Side-chain swaps in a nanobody against a Sphingomonadaceae peptidase domain protein

The target is a Peptidase S24/S26A/S26B/S26C domain-containing protein from Sphingomonadaceae.

Target sequence: MAAPFGLGDAERYFAIYIPGEAMEPRFRAGERVILDRIKPASINADVVVQLREDSGRSLWTIGRLSARNRSLIELMQYRDRVTSSIPHNKIKQIFPIIGMVDDDA

Starting nanobody binder, numbered sequentially rather than by an antibody scheme: QVQLVESGGGLVQAGGSLRLSCVVSGSISSSSTMGWYRQAPGKQRELVAAIITPGRKAYVDSVKGRFTISKDNAKKTVYLQMNSLKPEDTADYFCNLNRRLNNTDNVWGQGTQVTVSS

Predicted structure:
Amino acid sequence: MAAPFGLGDAERYFAIYIPGEAMEPRFRAGERVILDRIKPASINADVVVQLREDSGRSLWTIGRLSARNRSLIELMQYRDRVTSSIPHNKIKQIFPIIGMVDDDA
Amino acid sequence: QVQLVESGGGLVQAGGSLRLSCVVSGSISSSSTMGWYRQAPGKQRELVAAIITPGRKAYVDSVKGRFTISKDNAKKTVYLQMNSLKPEDTADYFCNLNRRLNNTDNVWGQGTQVTVSS
């Protein structure tokens, strides 16, 4: 995960590069998105999910939060319309995508 | 010591425009990030836009395409041009300067109120 930008409130906001093509056409690989550490994710928001790992490795995934119930969430990835279910006990934190960083030449 | 003074807020009808100004007194390093935040009553202060470098700007999705952040180094002034204003843009708008690469050296202005009527 990329280092935080100096956005004035780096404890709340940070940015990552989109890894790969799974979220196309909404997000292209290499685009830089802004994540919010505090704002709750809403249904139909685009999110990044940090998973709990017993092995000590952190895994991350991305998708549209298409469903949430007491047992799990569902994420949809746009390119192939793949949906996956993630039990709540496997989730460390959900970060809504709230904006983008624009780069000029 | 660095101080920030915002101006340009006011009452405007939906669809209108305002230009906010933030005048900086004191020294600004080239590594400083400047930005605009807003806070509606009873809500947490949230990011609106930032200038990270002259060629790198950040916008939240709710304002992208409507708001433009810019900087005039000669006047030590950061601007927020707000077009196509909506009632949900109603808030106190604060200028911020972060003088370091971390979150521990922030300077805030006193804010300027923007009210957008329907």

All structures and binding changes here come from a model's predictions of each variant's interface, not from measurements.

The first candidate, N98Y+N103Q in CDR3, is predicted to associate with the target more readily than the starting design. N98 touches only target G8, whereas tyrosine lies across G6, L7 and G8. Glycines leave the backbone exposed, which plausibly suits a flat ring. N103 grazes target A10 and E11, and Q103 makes no lasting contact. The tyrosine is not tested alone, so the credit goes to the pair, which becomes the running best.

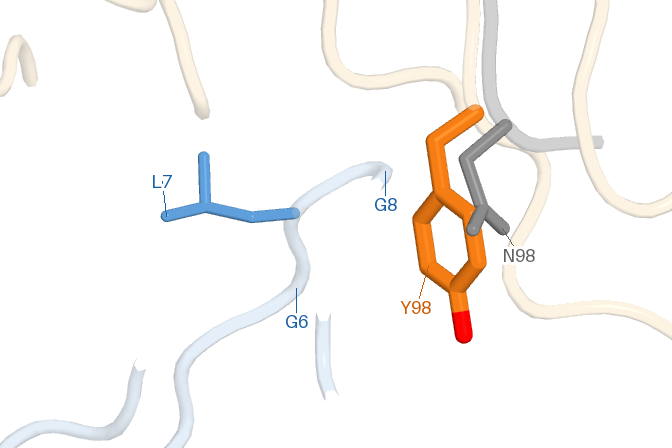
N98Y beside target G6, L7 and G8, with the old side chain gray, the new one orange and target residues blue. The close-ups each come from a single predicted structure, whose polar contacts are dashed; some don't hold up in repeat predictions, and the text doesn't count them.

N106L, in CDR3, is expected to leave the binder about as potent at binding as the running best. Leucine rests against target G8 where asparagine hydrogen-bonds to its backbone. Elsewhere, binder Y37 gains a hydrogen bond while T33 and I52 each lose a contact. These changes may roughly cancel, and the swap is not kept.

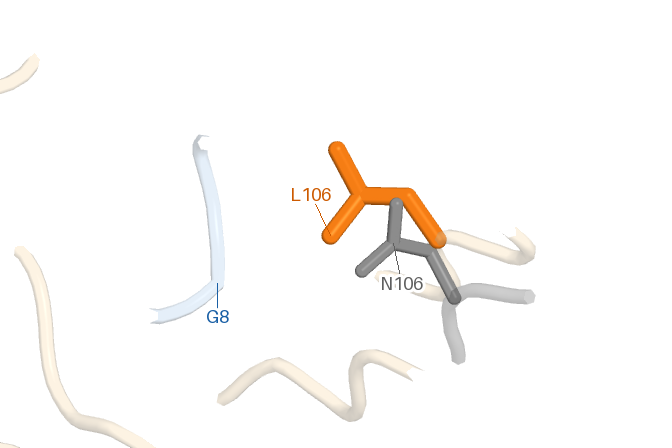
N106L beside target G8.

Under R56F, in CDR2, predicted affinity goes down. Arginine lies against target R32 and V101 and forms a salt bridge with D103. Phenylalanine touches all three and removes the positive charge near R32, but offers D103 no polar partner, which may outweigh that relief.

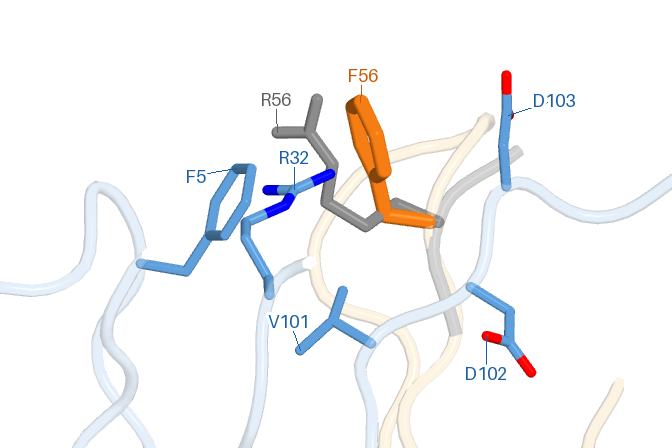
R56F among target F5, R32, V101, D102 and D103.

With K57E, in CDR2, modelled recognition of the target is far poorer. K57 pairs backbone to backbone with target D102, and the variant cannot be placed reliably. Glutamate could make that same bond, so the likelier trouble is a negative charge beside the target's acidic run of D102, D103 and D104.

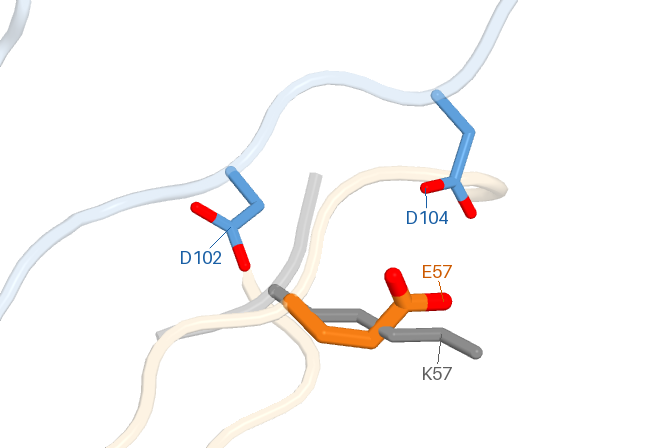
K57E laid onto the earlier design's pose, near target D102 and D104.

In the A58P+R100F candidate, the predicted interaction is greatly weakened. A58 in CDR2 sits against target V101, and R100 in CDR3 against target G6; the variant has no trustworthy pose. Proline might distort the backbone pairing on either side of position 58, but either swap could be responsible.

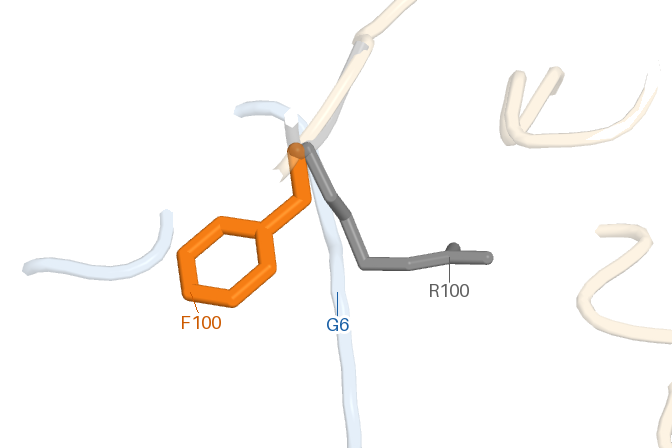
R100F laid onto the earlier design's pose, near target G6.

Relative to the running best, R56L makes the computed interaction weaker. Leucine contacts target R32, V101 and D103, and binder K57 now reaches target D104, but the salt bridge is gone. As with phenylalanine, a greasy side chain seems a poor match for these charged surroundings.

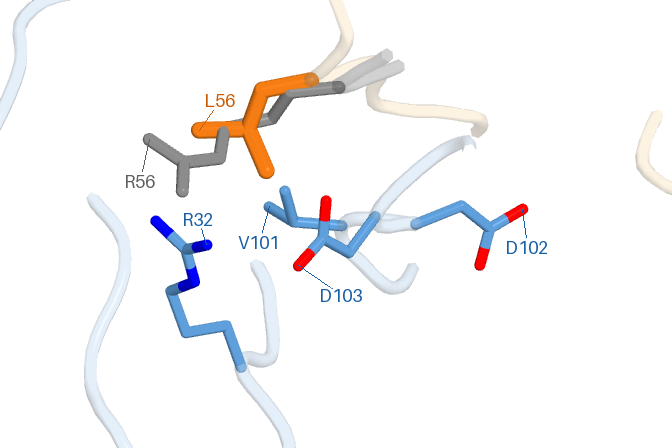
R56L among target R32, V101, D102 and D103.

The S31L candidate, altered in CDR1, is predicted to associate about as readily as the running best. Neither serine nor leucine keeps contact with the target, so the added bulk apparently has nothing to work on. Serine stays.

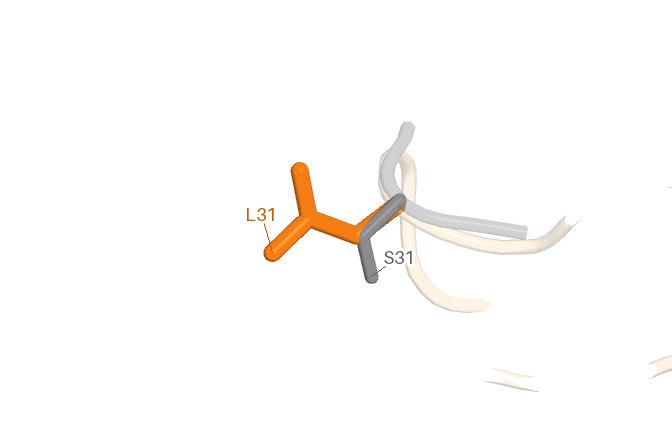
S31L, with no target residue close enough to draw.

G55D, in CDR2, leaves predicted binding potency about the same. Both residues make a backbone hydrogen bond with target D104, although binder I52 loses touch with target V101. The swap is not kept, but it suggests that the cost of a negative charge near the acidic tail depends on its exact position.

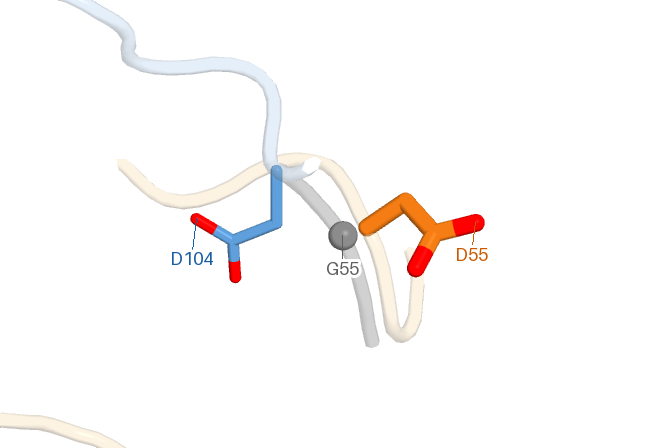
G55D beside target D104.

Under R56I, predicted affinity falls sharply. No dependable pose shows what replaces arginine's contacts with target R32, V101 and D103. Isoleucine is nonpolar like leucine, and its branching close to the backbone may add a problem of fit.

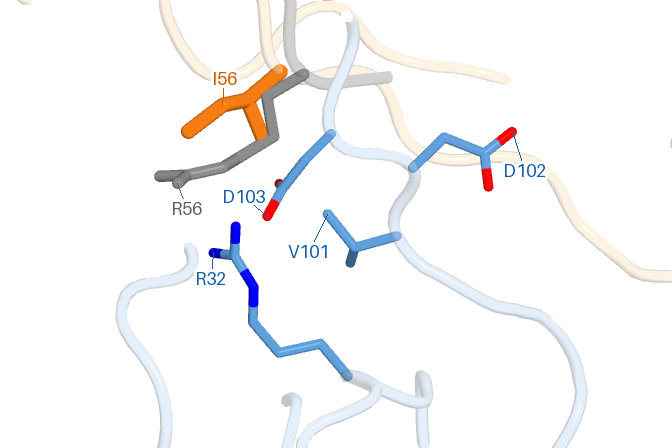
R56I among target R32, V101, D102 and D103.

With R56N, modelled recognition is essentially intact. Asparagine gives up the packing against target R32 and V101 and trades the salt bridge for a hydrogen bond to D103. Set beside the hydrophobic swaps, this suggests that polarity matters more here than positive charge. The running best keeps arginine.

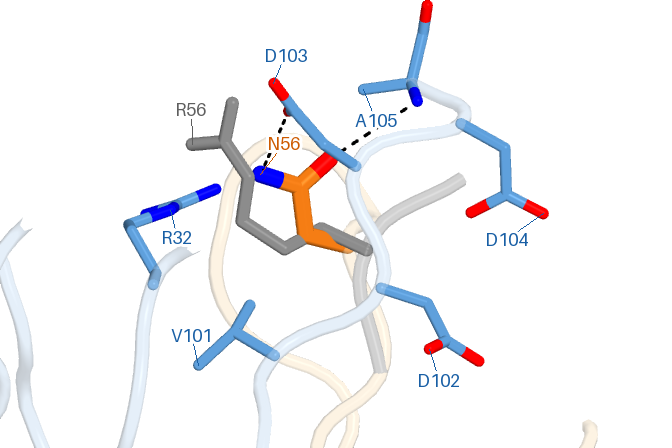
R56N among target R32 and V101 through A105.

In the T33P candidate, the predicted interaction is weakened. T33 in CDR1 hydrogen-bonds to the backbone of target G6, whereas proline, which has no hydrogen to donate, makes no stable contact. Binder R45 also loses its backbone hydrogen bond to target R12.

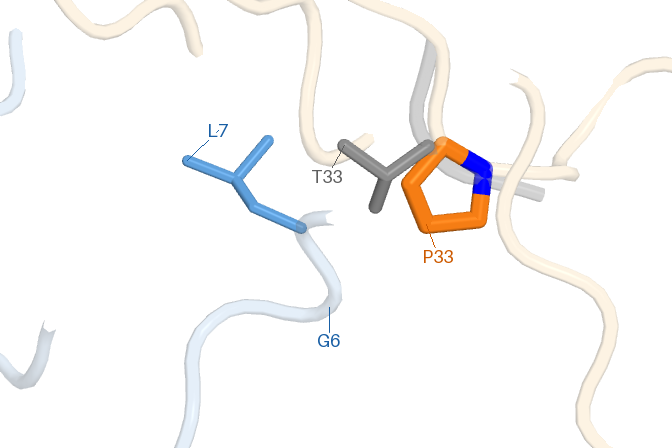
T33P beside target G6 and L7.

Relative to the running best, T33Y makes the modelled interaction weaker. Tyrosine leans on target L7, but the bond to G6 disappears, as does the one from binder Y37 to the backbone of target G8. A short polar side chain probably fits this loop better than a ring that holds its hydroxyl far out.

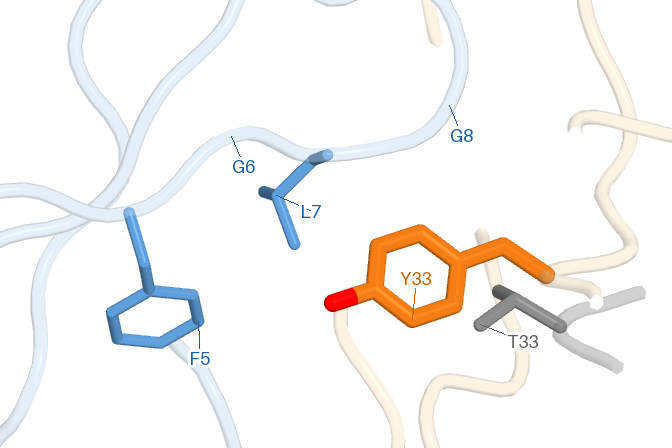
T33Y beside target F5, G6, L7 and G8.

The R56A+A58D candidate is predicted to associate far less readily than the running best. Alanine cannot form the salt bridge to target D103, and aspartate puts a charge where A58 meets the hydrophobic target V101. Both could hurt, but the pose is uncertain and their effects cannot be separated.

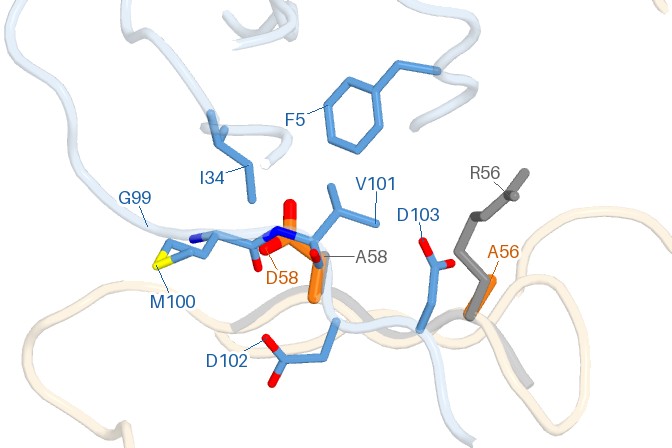
R56A+A58D laid onto the earlier design's pose, near target F5, I34 and G99 through D103.

T33Y+N96T is expected to render the binder far less potent at binding. In the running best, T33 bonds to target G6 and N96 in CDR3 only brushes target G8; the variant finds no convincing placement. The drop exceeds that for T33Y alone, implicating N96T in this combination, though so faint a contact does not explain why.

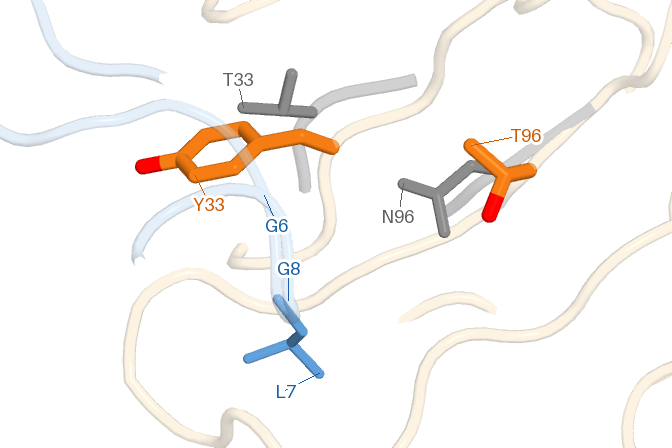
T33Y+N96T beside target G6, L7 and G8.

Under T53P, in CDR2, predicted affinity goes up. Neither residue holds a contact with the target. Binder G55 actually loses its backbone bond to target D104, and binder R56 loses its packing against target R32 and its salt bridge to D103, so that bridge appears dispensable here. The contacts do not explain the gain, though proline may favor a useful loop shape. T53P joins the running best.

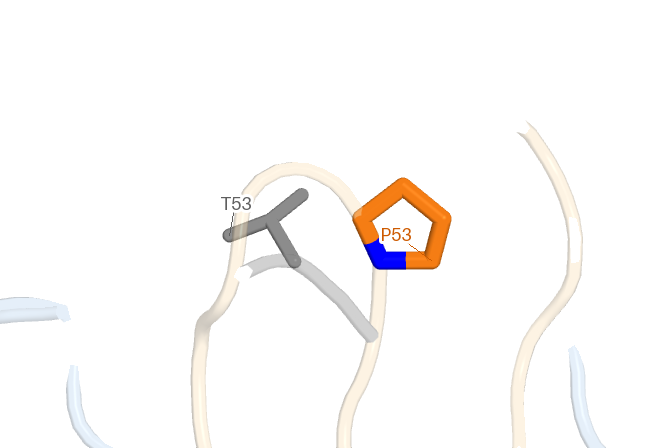
T53P, with no target residue close enough to draw.

With P54G, modelled recognition is far better. Position 54 in CDR2 has no lasting target contact before or after, and the changes appear elsewhere. Binder Y37 settles against target Y13 and binder R100 bonds to the backbone of target A3, while binder D61 loses its salt bridge to target R26 and its packing against I98. Replacing the second of two adjacent prolines with glycine may let the loop turn more easily and the binder reseat itself. The swap is carried forward.

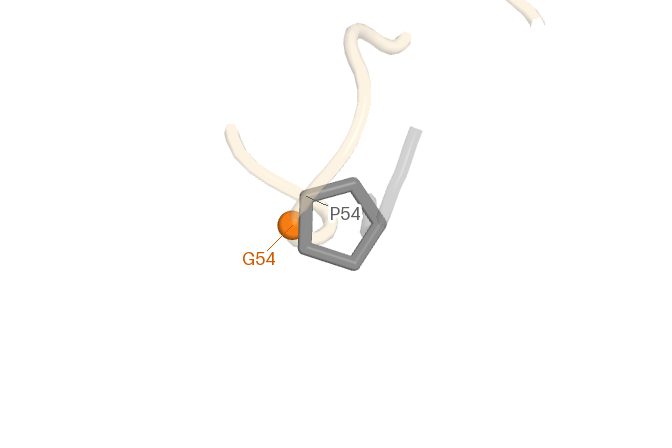
P54G, with no target residue near enough to show.

In the Y59F candidate, the predicted interaction is weakened. This CDR2 position keeps its backbone pairing with target M100, yet binder N106 loses both its hydrogen bond and its packing at target G8. Only a hydroxyl is removed, and the local contacts do not reveal why it matters. Tyrosine stays.

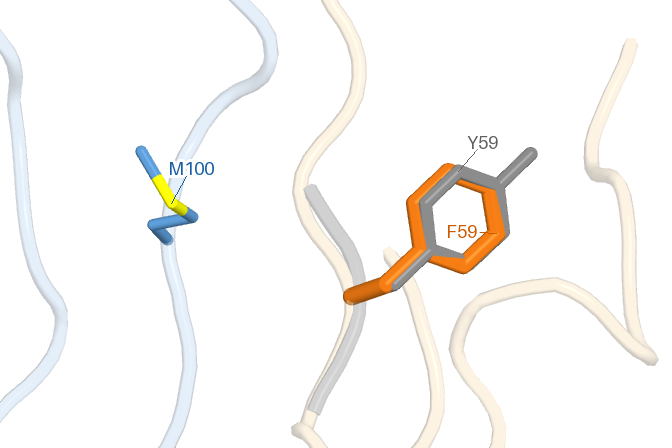
Y59F beside target M100.

The best design overall carries T53P+P54G+N98Y+N103Q. It is predicted to bind far better than the starting nanobody, with a confidently modelled interface.

Final sequence: QVQLVESGGGLVQAGGSLRLSCVVSGSISSSSTMGWYRQAPGKQRELVAAIIPGGRKAYVDSVKGRFTISKDNAKKTVYLQMNSLKPEDTADYFCNLYRRLNQTDNVWGQGTQVTVSS

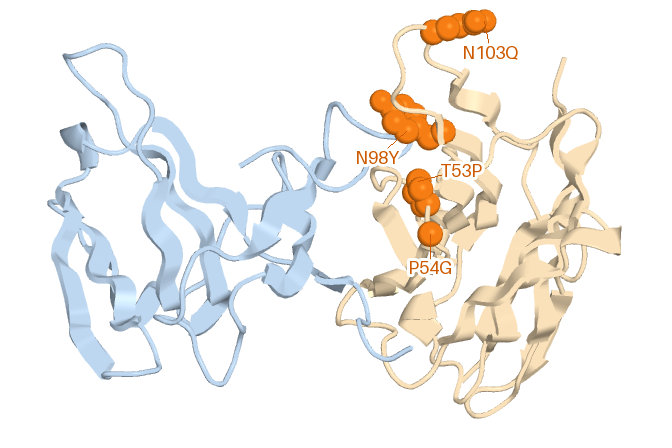
The whole final complex, with the target pale blue, the binder pale orange and side chains that differ from the start as orange spheres.

The predictions favor a binder that holds both ends of the target chain. At the glycine-rich loop near the target's N terminus, binder T33, Y37, R100 and N106 hydrogen-bond to exposed backbone, while the rings of Y98 and W108 lie against it. Position 33 does better with threonine than with proline or tyrosine. Nearby, framework R45 pairs with target D9, and framework L47 nestles against target L7, Y13 and I34.

Toward the target's C terminus, binder K57, Y59 and D61 pair backbone to backbone with target D102, M100 and I98. Here the predictions favor a polar residue at 56, lysine over glutamate at 57, and tyrosine over phenylalanine at 59. They disfavor hydrophobic side chains at 56, and keeping alanine at 58 looks prudent, although that evidence comes only from paired swaps. They also favor proline at 53 followed by glycine at 54, which probably act through the shape of CDR2 rather than by touching the target.